Interviewer: The site on this bacterial YbgC/FadM family acyl-CoA thioesterase mixes greasy helical side chains, exposed loop backbone and acidic groups. How can a nanobody accommodate all three?

The target is: MQIRVYYEDTDTGGIVYHSNYLNFCERARSETFFQKGLSPDMPTGGFVVKKIIANYLKPAKLGDLLDVKSSLKQIKAASFILIQSVYKDDIKLFEAEIILAYINREGHPQKIEDELKEIIVSLFDG

The starting nanobody is: EVQLVESGGGLVEAGGSLRLSCVASGLTSSLKVMAWFRQVPGQEREFVSHINTGDGSTYYADSVKGRFTISRDNAKNAMYLQMNELKPDDTAVYYCAAARFPFLRATGPIAYPFWGQGTQVTVSS

Co-folded model of the target and the binder:
Amino acid sequence: MQIRVYYEDTDTGGIVYHSNYLNFCERARSETFFQKGLSPDMPTGGFVVKKIIANYLKPAKLGDLLDVKSSLKQIKAASFILIQSVYKDDIKLFEAEIILAYINREGHPQKIEDELKEIIVSLFDG
Amino acid sequence: EVQLVESGGGLVEAGGSLRLSCVASGLTSSLKVMAWFRQVPGQEREFVSHINTGDGSTYYADSVKGRFTISRDNAKNAMYLQMNELKPDDTAVYYCAAARFPFLRATGPIAYPFWGQGTQVTVSS
Repeated sequence: MQIRVYYEDTDTGGIVYHSNYLNFCERARSETFFQKGLSPDMPTGGFVVKKIIANYLKPAKLGDLLDVKSSLKQIKAASFILIQSVYKDDIKLFEAEIILAYINREGHPQKIEDELKEIIVSLFDG
Repeated sequence: EVQLVESGGGLVEAGGSLRLSCVASGLTSSLKVMAWFRQVPGQEREFVSHINTGDGSTYYADSVKGRFTISRDNAKNAMYLQMNELKPDDTAVYYCAAARFPFLRATGPIAYPFWGQGTQVTVSS
């Protein structure tokens, strides 16, 4: 997924504010669903970020065209783990391990249905 | 196992109407969504419409909205597609599809593990 860096994404020094890389990652996750004719919004509940381990390697700046890539690291009974990376051209700027927990409408963890598991694998592993 | 069988395809003149049927058999009580897709040879399957098996809510592709109506017969485990004001561009093989997981506005084939074998619809000019 490609993302242009705008003024709203940067700090006073003209580089992407560190938290906005996580917003870019979220947009890429959602776009993976949309591009396949799905929505991340589901009647059963949804996925929420439980844990992030982020590495900030090189800064992005105003006007940069970024490419956000997502890959499935692991799928568990009630969560899955993505590796999400942000590139400018072929240079990696940021990488995060992101743990997504499956939460019902009452806010409690729930088991990922088998059919939904297969879809997550299809979206992010291939 | 779920099996889906389409019927009602055929040849019709432009501006005409057809009604497609899809009968589901097997473990059908677990199905949460049923859908129609269509395919022209050499192209990917295109979403037409779907219906939620619980609340009966419907969703349509823009290209068919106002012309096509999806419906369900609870007693027969059947889904229907009423196709009115048919155009040559509606010519395709029409597929019935179903899923156990109820994605909202699921327009992608990836959402549907169960498929029928299709029925040909041909609209002549």

Designer: It begins with its CDR3 loop. Binder F101 and F103 lie against target M42 and L116, while binder T107 and G108 hydrogen-bond to target G37. Numbering is sequential along each chain. All structures and binding effects here are computed and would need confirming by experiment. Each mutant builds on the running best, and only improvements carry forward.

Interviewer: Should I expect G to R at position 54 and G to F at position 108 to change binding?

Designer: Yes, much for the worse, in the prediction. No reliable pose emerges. Binder G54 has no steady contact, whereas G108 bonds to target G37 and may lack room for a side chain.

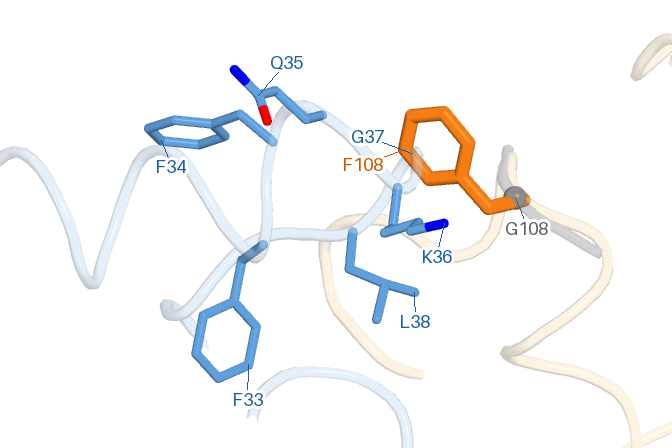
G to F at position 108, overlaid on the earlier pose near target G37 and L38, with old residue gray, new orange and target blue. The close-ups each come from a single predicted structure, whose polar contacts are dashed; the text counts only contacts that most of the models share.

Interviewer: Suppose F to K at position 101 and G to K at position 108 were present. A poorer binder?

Designer: Yes, predicted to be far poorer, with no dependable placement. Lysine probably suits target M42 and L116 badly, though the lost glycine could also be responsible.

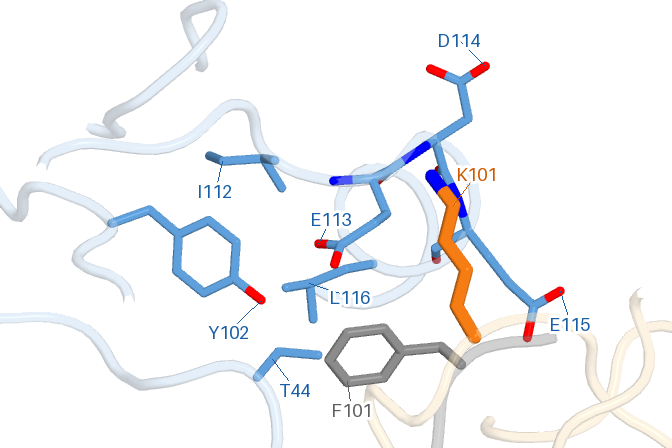
F to K at position 101, overlaid on the earlier pose near target E115 and L116.

Interviewer: With R to Q at position 105 and T to D at position 107, would binding suffer?

Designer: Yes, predicted binding suffers. Both positions leave target G37 as the pose changes: the glutamine meets target L57 and K58, and the aspartate forms a salt bridge with that lysine. New bonds need not mean a better interface.

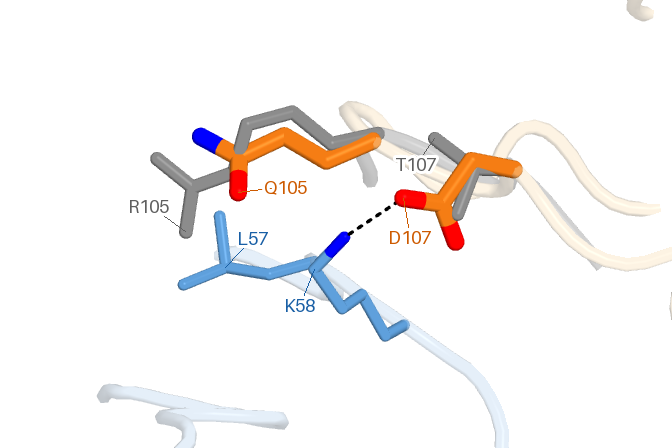
Binder Q105 and D107 beside target L57 and K58, with the old binder overlaid on the new pose.

Interviewer: Should I worry about P to T at position 102, L to R at position 104 and T to I at position 107?

Designer: No, they are expected to enhance binding, and this becomes the running best. Where leucine only rested against target D41 and P43, binder R104 makes a salt bridge and a backbone hydrogen bond with D41. Binder T102 keeps target P43, I107 keeps the backbone bond to target G37, and binder R105 gains one to target S39. Fuller pairing with this loop may explain the gain, but no substitution is isolated.

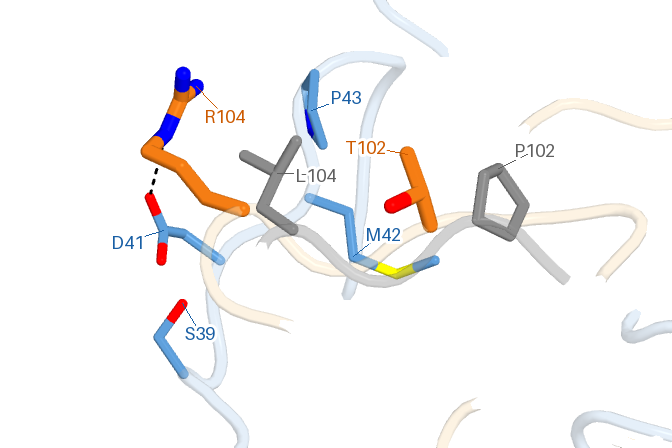
Binder substitutions R104 and T102 beside target D41 and P43.

Interviewer: Is the mutant with F to W at position 103 and G to I at position 108 stronger or weaker than the running best?

Designer: Much weaker, as modelled, and without a credible pose. Binder F103 nestles among target F33, L38, M42 and I119. Tryptophan may overfill that space, or isoleucine may crowd target G37.

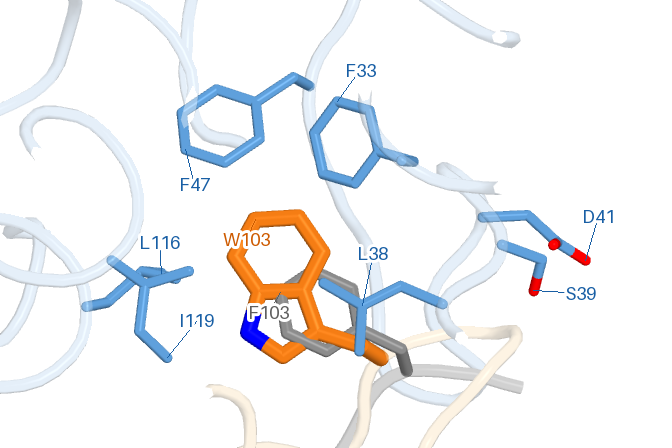
F to W at position 103, overlaid on the earlier pose near target F33, L38 and I119.

Interviewer: Does F to I at position 101 with A to Y at position 106 retain, exceed or fall short of the running best?

Designer: Predicted binding falls short. Isoleucine keeps the ring's contacts with target E115, L116 and I119, and tyrosine, like alanine, only grazes target G37 and L38. Elsewhere, binder R100 trades its salt bridge with target E115 for a backbone bond. The contacts give no clear cause.

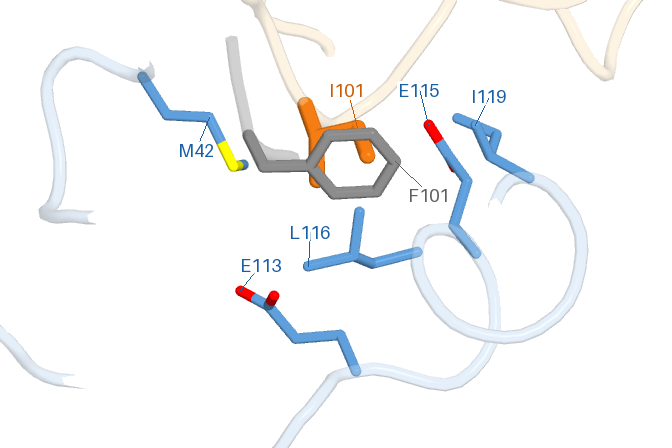
F to I at position 101 beside target E115, L116 and I119.

Interviewer: Would R to Y at position 100, F to I at position 101 and A to R at position 106 leave binding intact?

Designer: No, computed binding worsens sharply, leaving no trustworthy pose. Tyrosine cannot reproduce the salt bridge to target E115. Binder I101 allows a pose in the previous mutant, so the other substitutions probably contribute.

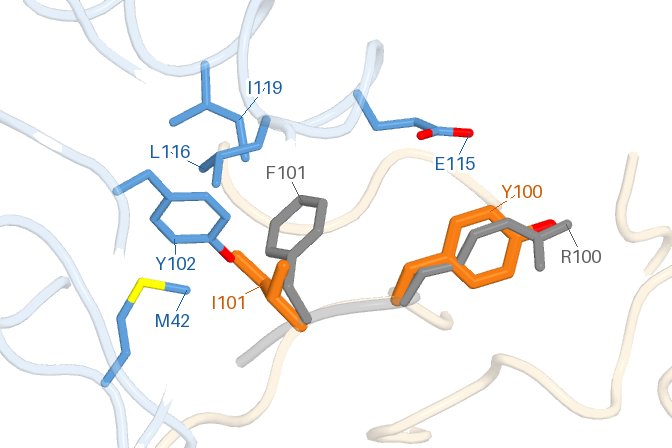
Binder substitutions Y100 and I101, overlaid on the earlier pose near target E115 and L116.

Interviewer: Suppose we had A to P at position 106 and P to E at position 113. Would it bind more poorly?

Designer: Yes, far more poorly by prediction, with its placement uncertain. Binder P113 lies against target E115, so glutamate there may be repelled. The new proline could also distort CDR3.

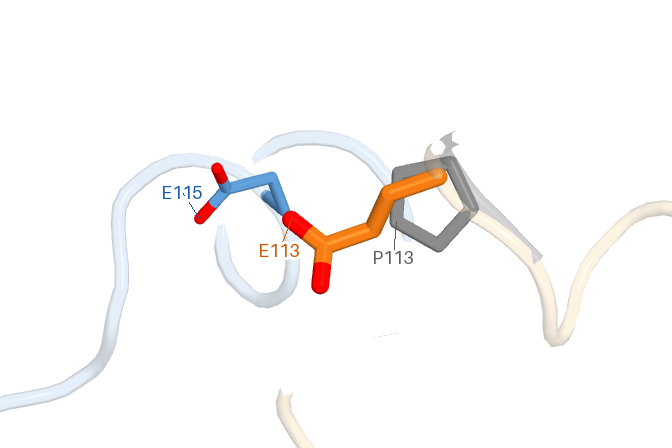
P to E at position 113, overlaid on the earlier pose near target E115.

Interviewer: If R to Y at position 104 and F to Y at position 114 were made, would binding suffer?

Designer: No, predicted binding improves, giving a new running best. Binder Y104 gives up the salt bridge to target D41 but keeps the backbone bond, spreads over target M42 and P43, and hydrogen-bonds to the target's R105. That broader fit may outweigh the lost charge. Binder Y114 eases away from target E115, while the backbones of binder R100 and F101 bond to it.

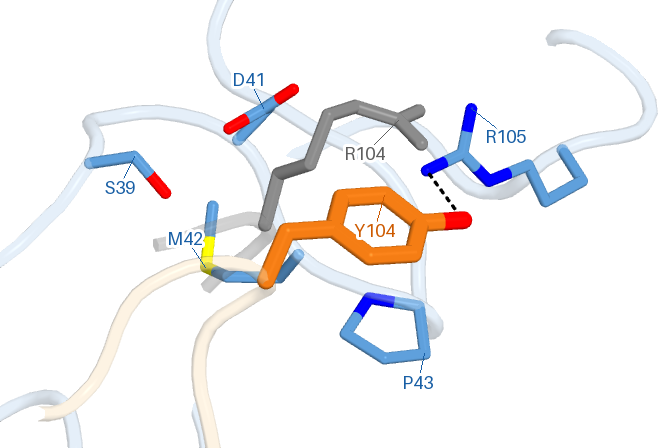
R to Y at position 104 beside target D41, M42, P43 and R105.

Interviewer: Should I be worried about A to M at position 99 and R to K at position 100?

Designer: Yes, binding is predicted to worsen greatly. Methionine loses alanine's faint touch on target E115, and lysine still meets E115 but without the backbone bond. Keeping the positive charge is apparently not enough.

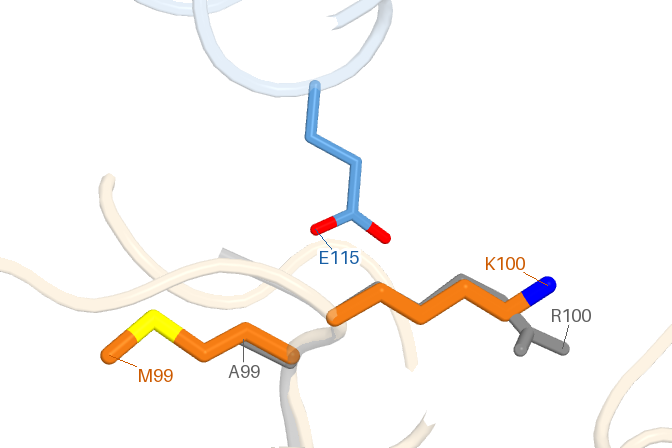
Binder substitutions M99 and K100 near target E115.

Interviewer: Is the mutant with F to L at position 101 and Y to R at position 114 stronger or weaker?

Designer: Weaker, by prediction. Leucine keeps target M42, L116 and the bond to E115, but misses target E113. Arginine loses tyrosine's light touch on E115, and binder F103 loses target L116. Thinner packing is a plausible cause.

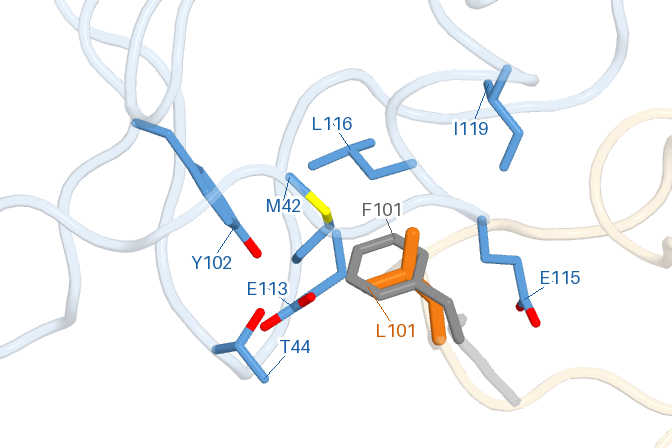
F to L at position 101 beside target M42, E113 and L116.

Interviewer: Does F to R at position 101 with G to E at position 108 match, beat or trail the running best?

Designer: It trails far behind in predicted binding, with no convincing pose. One charge replaces a ring against target M42 and L116, and another replaces the glycine at target G37. Either could be disruptive.

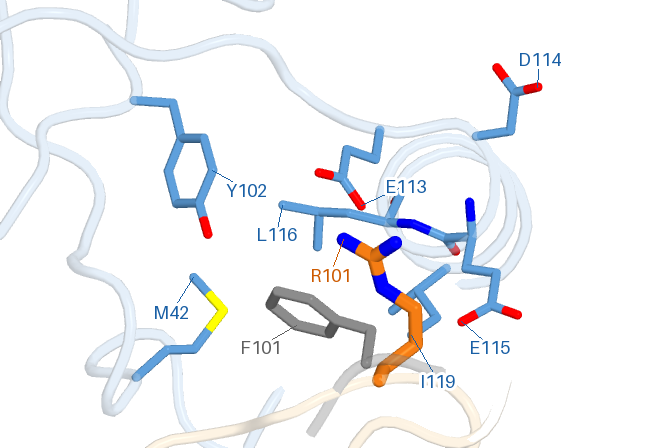
F to R at position 101 near target M42, E115 and L116.

Interviewer: Should I expect N to D at position 52, Y to L at position 104 and R to S at position 105 to change binding?

Designer: Yes, greatly for the worse, as computed. Leucine loses the tyrosine's contacts with target R105, and serine loses the arginine's packing against target L38. The backbone bonds survive, which suggests these side chains matter. Binder position 52, in CDR2, makes no steady contact either way.

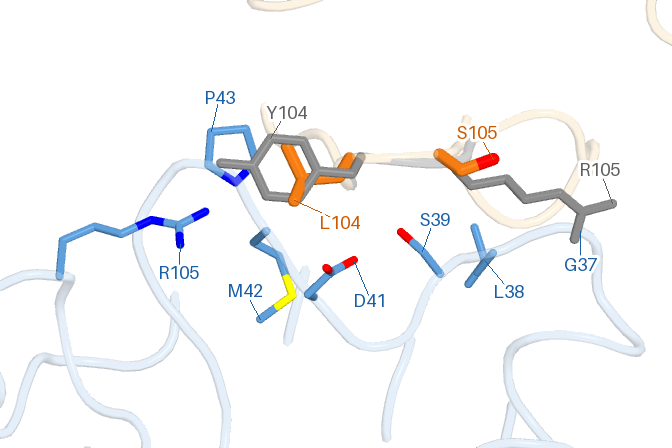
Binder substitutions L104 and S105 beside target L38, S39, D41 and R105.

Interviewer: Suppose F to E at position 103 and Y to F at position 104 were present. A poorer binder?

Designer: Yes, a far poorer one is predicted, and no pose is reliable. Burying a carboxylate among target L38, M42 and I119 is probably costly. Position 104 also loses its hydroxyl.

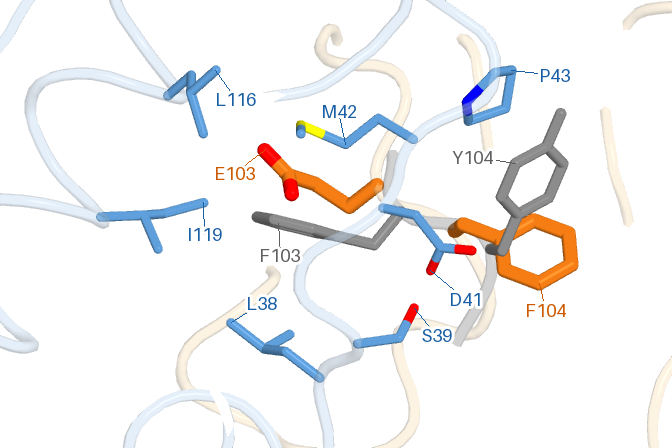
Binder substitutions E103 and F104, overlaid on the earlier pose near target L38, M42 and P43.

Interviewer: With F to T at position 103 and Y to N at position 104, would binding suffer?

Designer: Yes, severely, in the model. Threonine reaches only target M42 of the ring's hydrophobic partners. Asparagine bonds to target D41 but loses target P43 and R105, and backbone bonds to target E115 and S39 vanish. Smaller side chains may leave CDR3 poorly anchored.

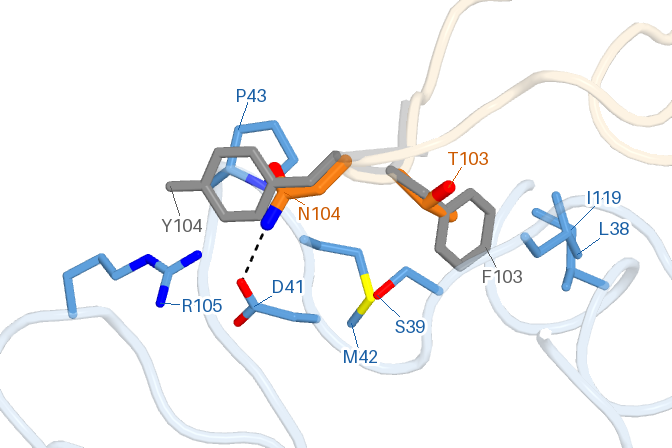
Binder substitutions T103 and N104 beside target D41 and M42.

Interviewer: Should I worry about I to L at position 110 and P to A at position 113?

Designer: No, predicted binding improves, and this becomes the running best. Leucine keeps target L38, S122 and L123 and adds K36 and I119, perhaps because its branching fits better. Alanine keeps proline's contact with target E115, and binder Y104 gains a backbone bond to target S39. Either substitution could contribute.

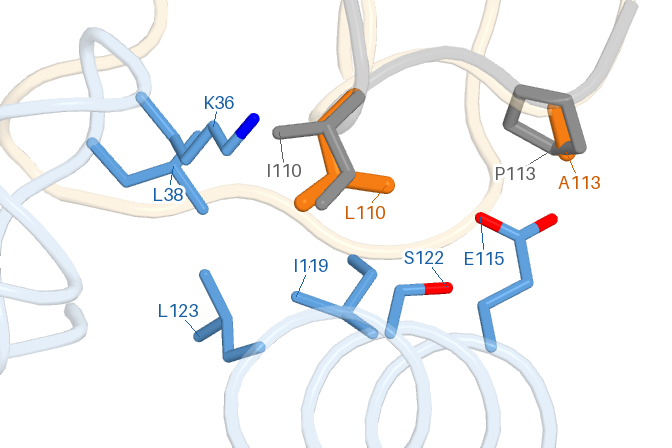
Binder substitutions L110 and A113 beside target K36, L38, E115 and I119.

Interviewer: Is the mutant with I to R at position 107 and G to E at position 108 stronger or weaker?

Designer: Far weaker, as modelled, with no secure pose. Both original residues bond to the backbone of target G37. Each mutant replacing binder G108 fares this way, suggesting the turn needs glycine, although it never changes alone.

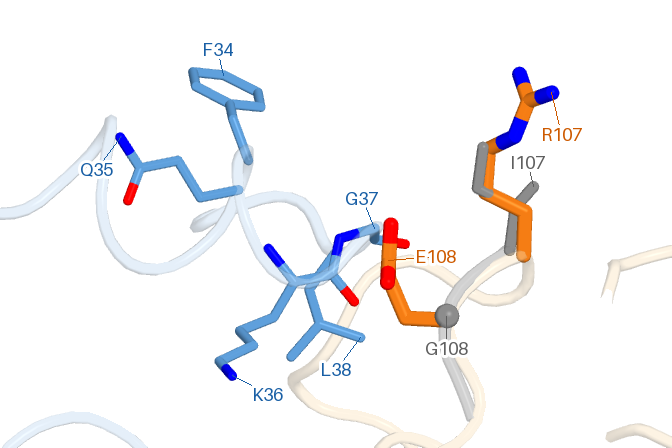
Binder substitutions R107 and E108, overlaid on the earlier pose near target K36 and G37.

Interviewer: Does T to R at position 102 with R to L at position 105 retain, exceed or fall short of the running best?

Designer: It falls short in predicted binding. Position 102 still meets target P43, and position 105 keeps target G37, L38 and S39, so the contacts do not explain the drop.

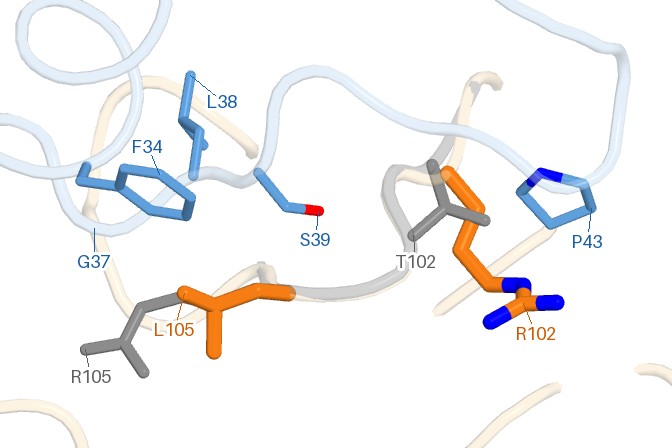
Binder substitutions R102 and L105 beside target L38, S39 and P43.

Interviewer: Which design is best overall?

Designer: The one carrying T102, Y104, I107, L110, A113 and Y114. It has a confidently modelled interface and is predicted to bind far better than the start.

Its sequence is: EVQLVESGGGLVEAGGSLRLSCVASGLTSSLKVMAWFRQVPGQEREFVSHINTGDGSTYYADSVKGRFTISRDNAKNAMYLQMNELKPDDTAVYYCAAARFTFYRAIGPLAYAYWGQGTQVTVSS

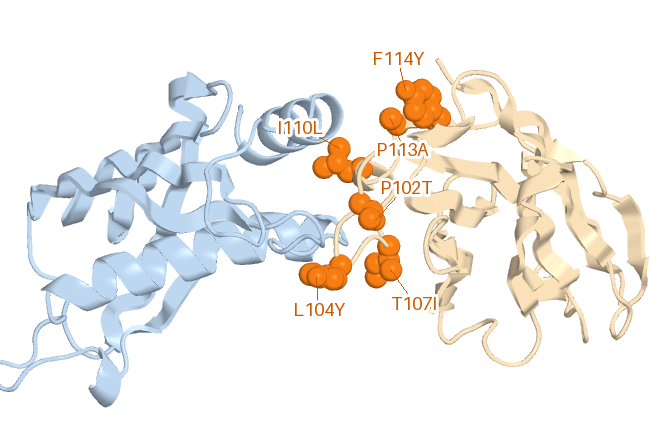
The final complex, with target pale blue, binder pale orange and side chains that differ from the start as orange spheres.

Interviewer: What does this target want from a binder?

Designer: The predictions favor a CDR3 that combines hydrophobic packing with backbone pairing. For packing, they favor phenylalanines at 101 and 103 against target M42 and L116, tyrosine at 104 across target D41 to P43, and leucine at 110 between target L38 and the helix bearing I119. For pairing, binder R100 and F101 bond to target E115, while binder Y104, R105, I107 and G108 follow the target loop from G37 to D41.

They disfavor replacing the binder's G108 or its arginines at 100 and 105, putting charged or smaller side chains at 101 or 103, and placing an acid at 113. Because the substitutions come in groups, each preference remains an inference.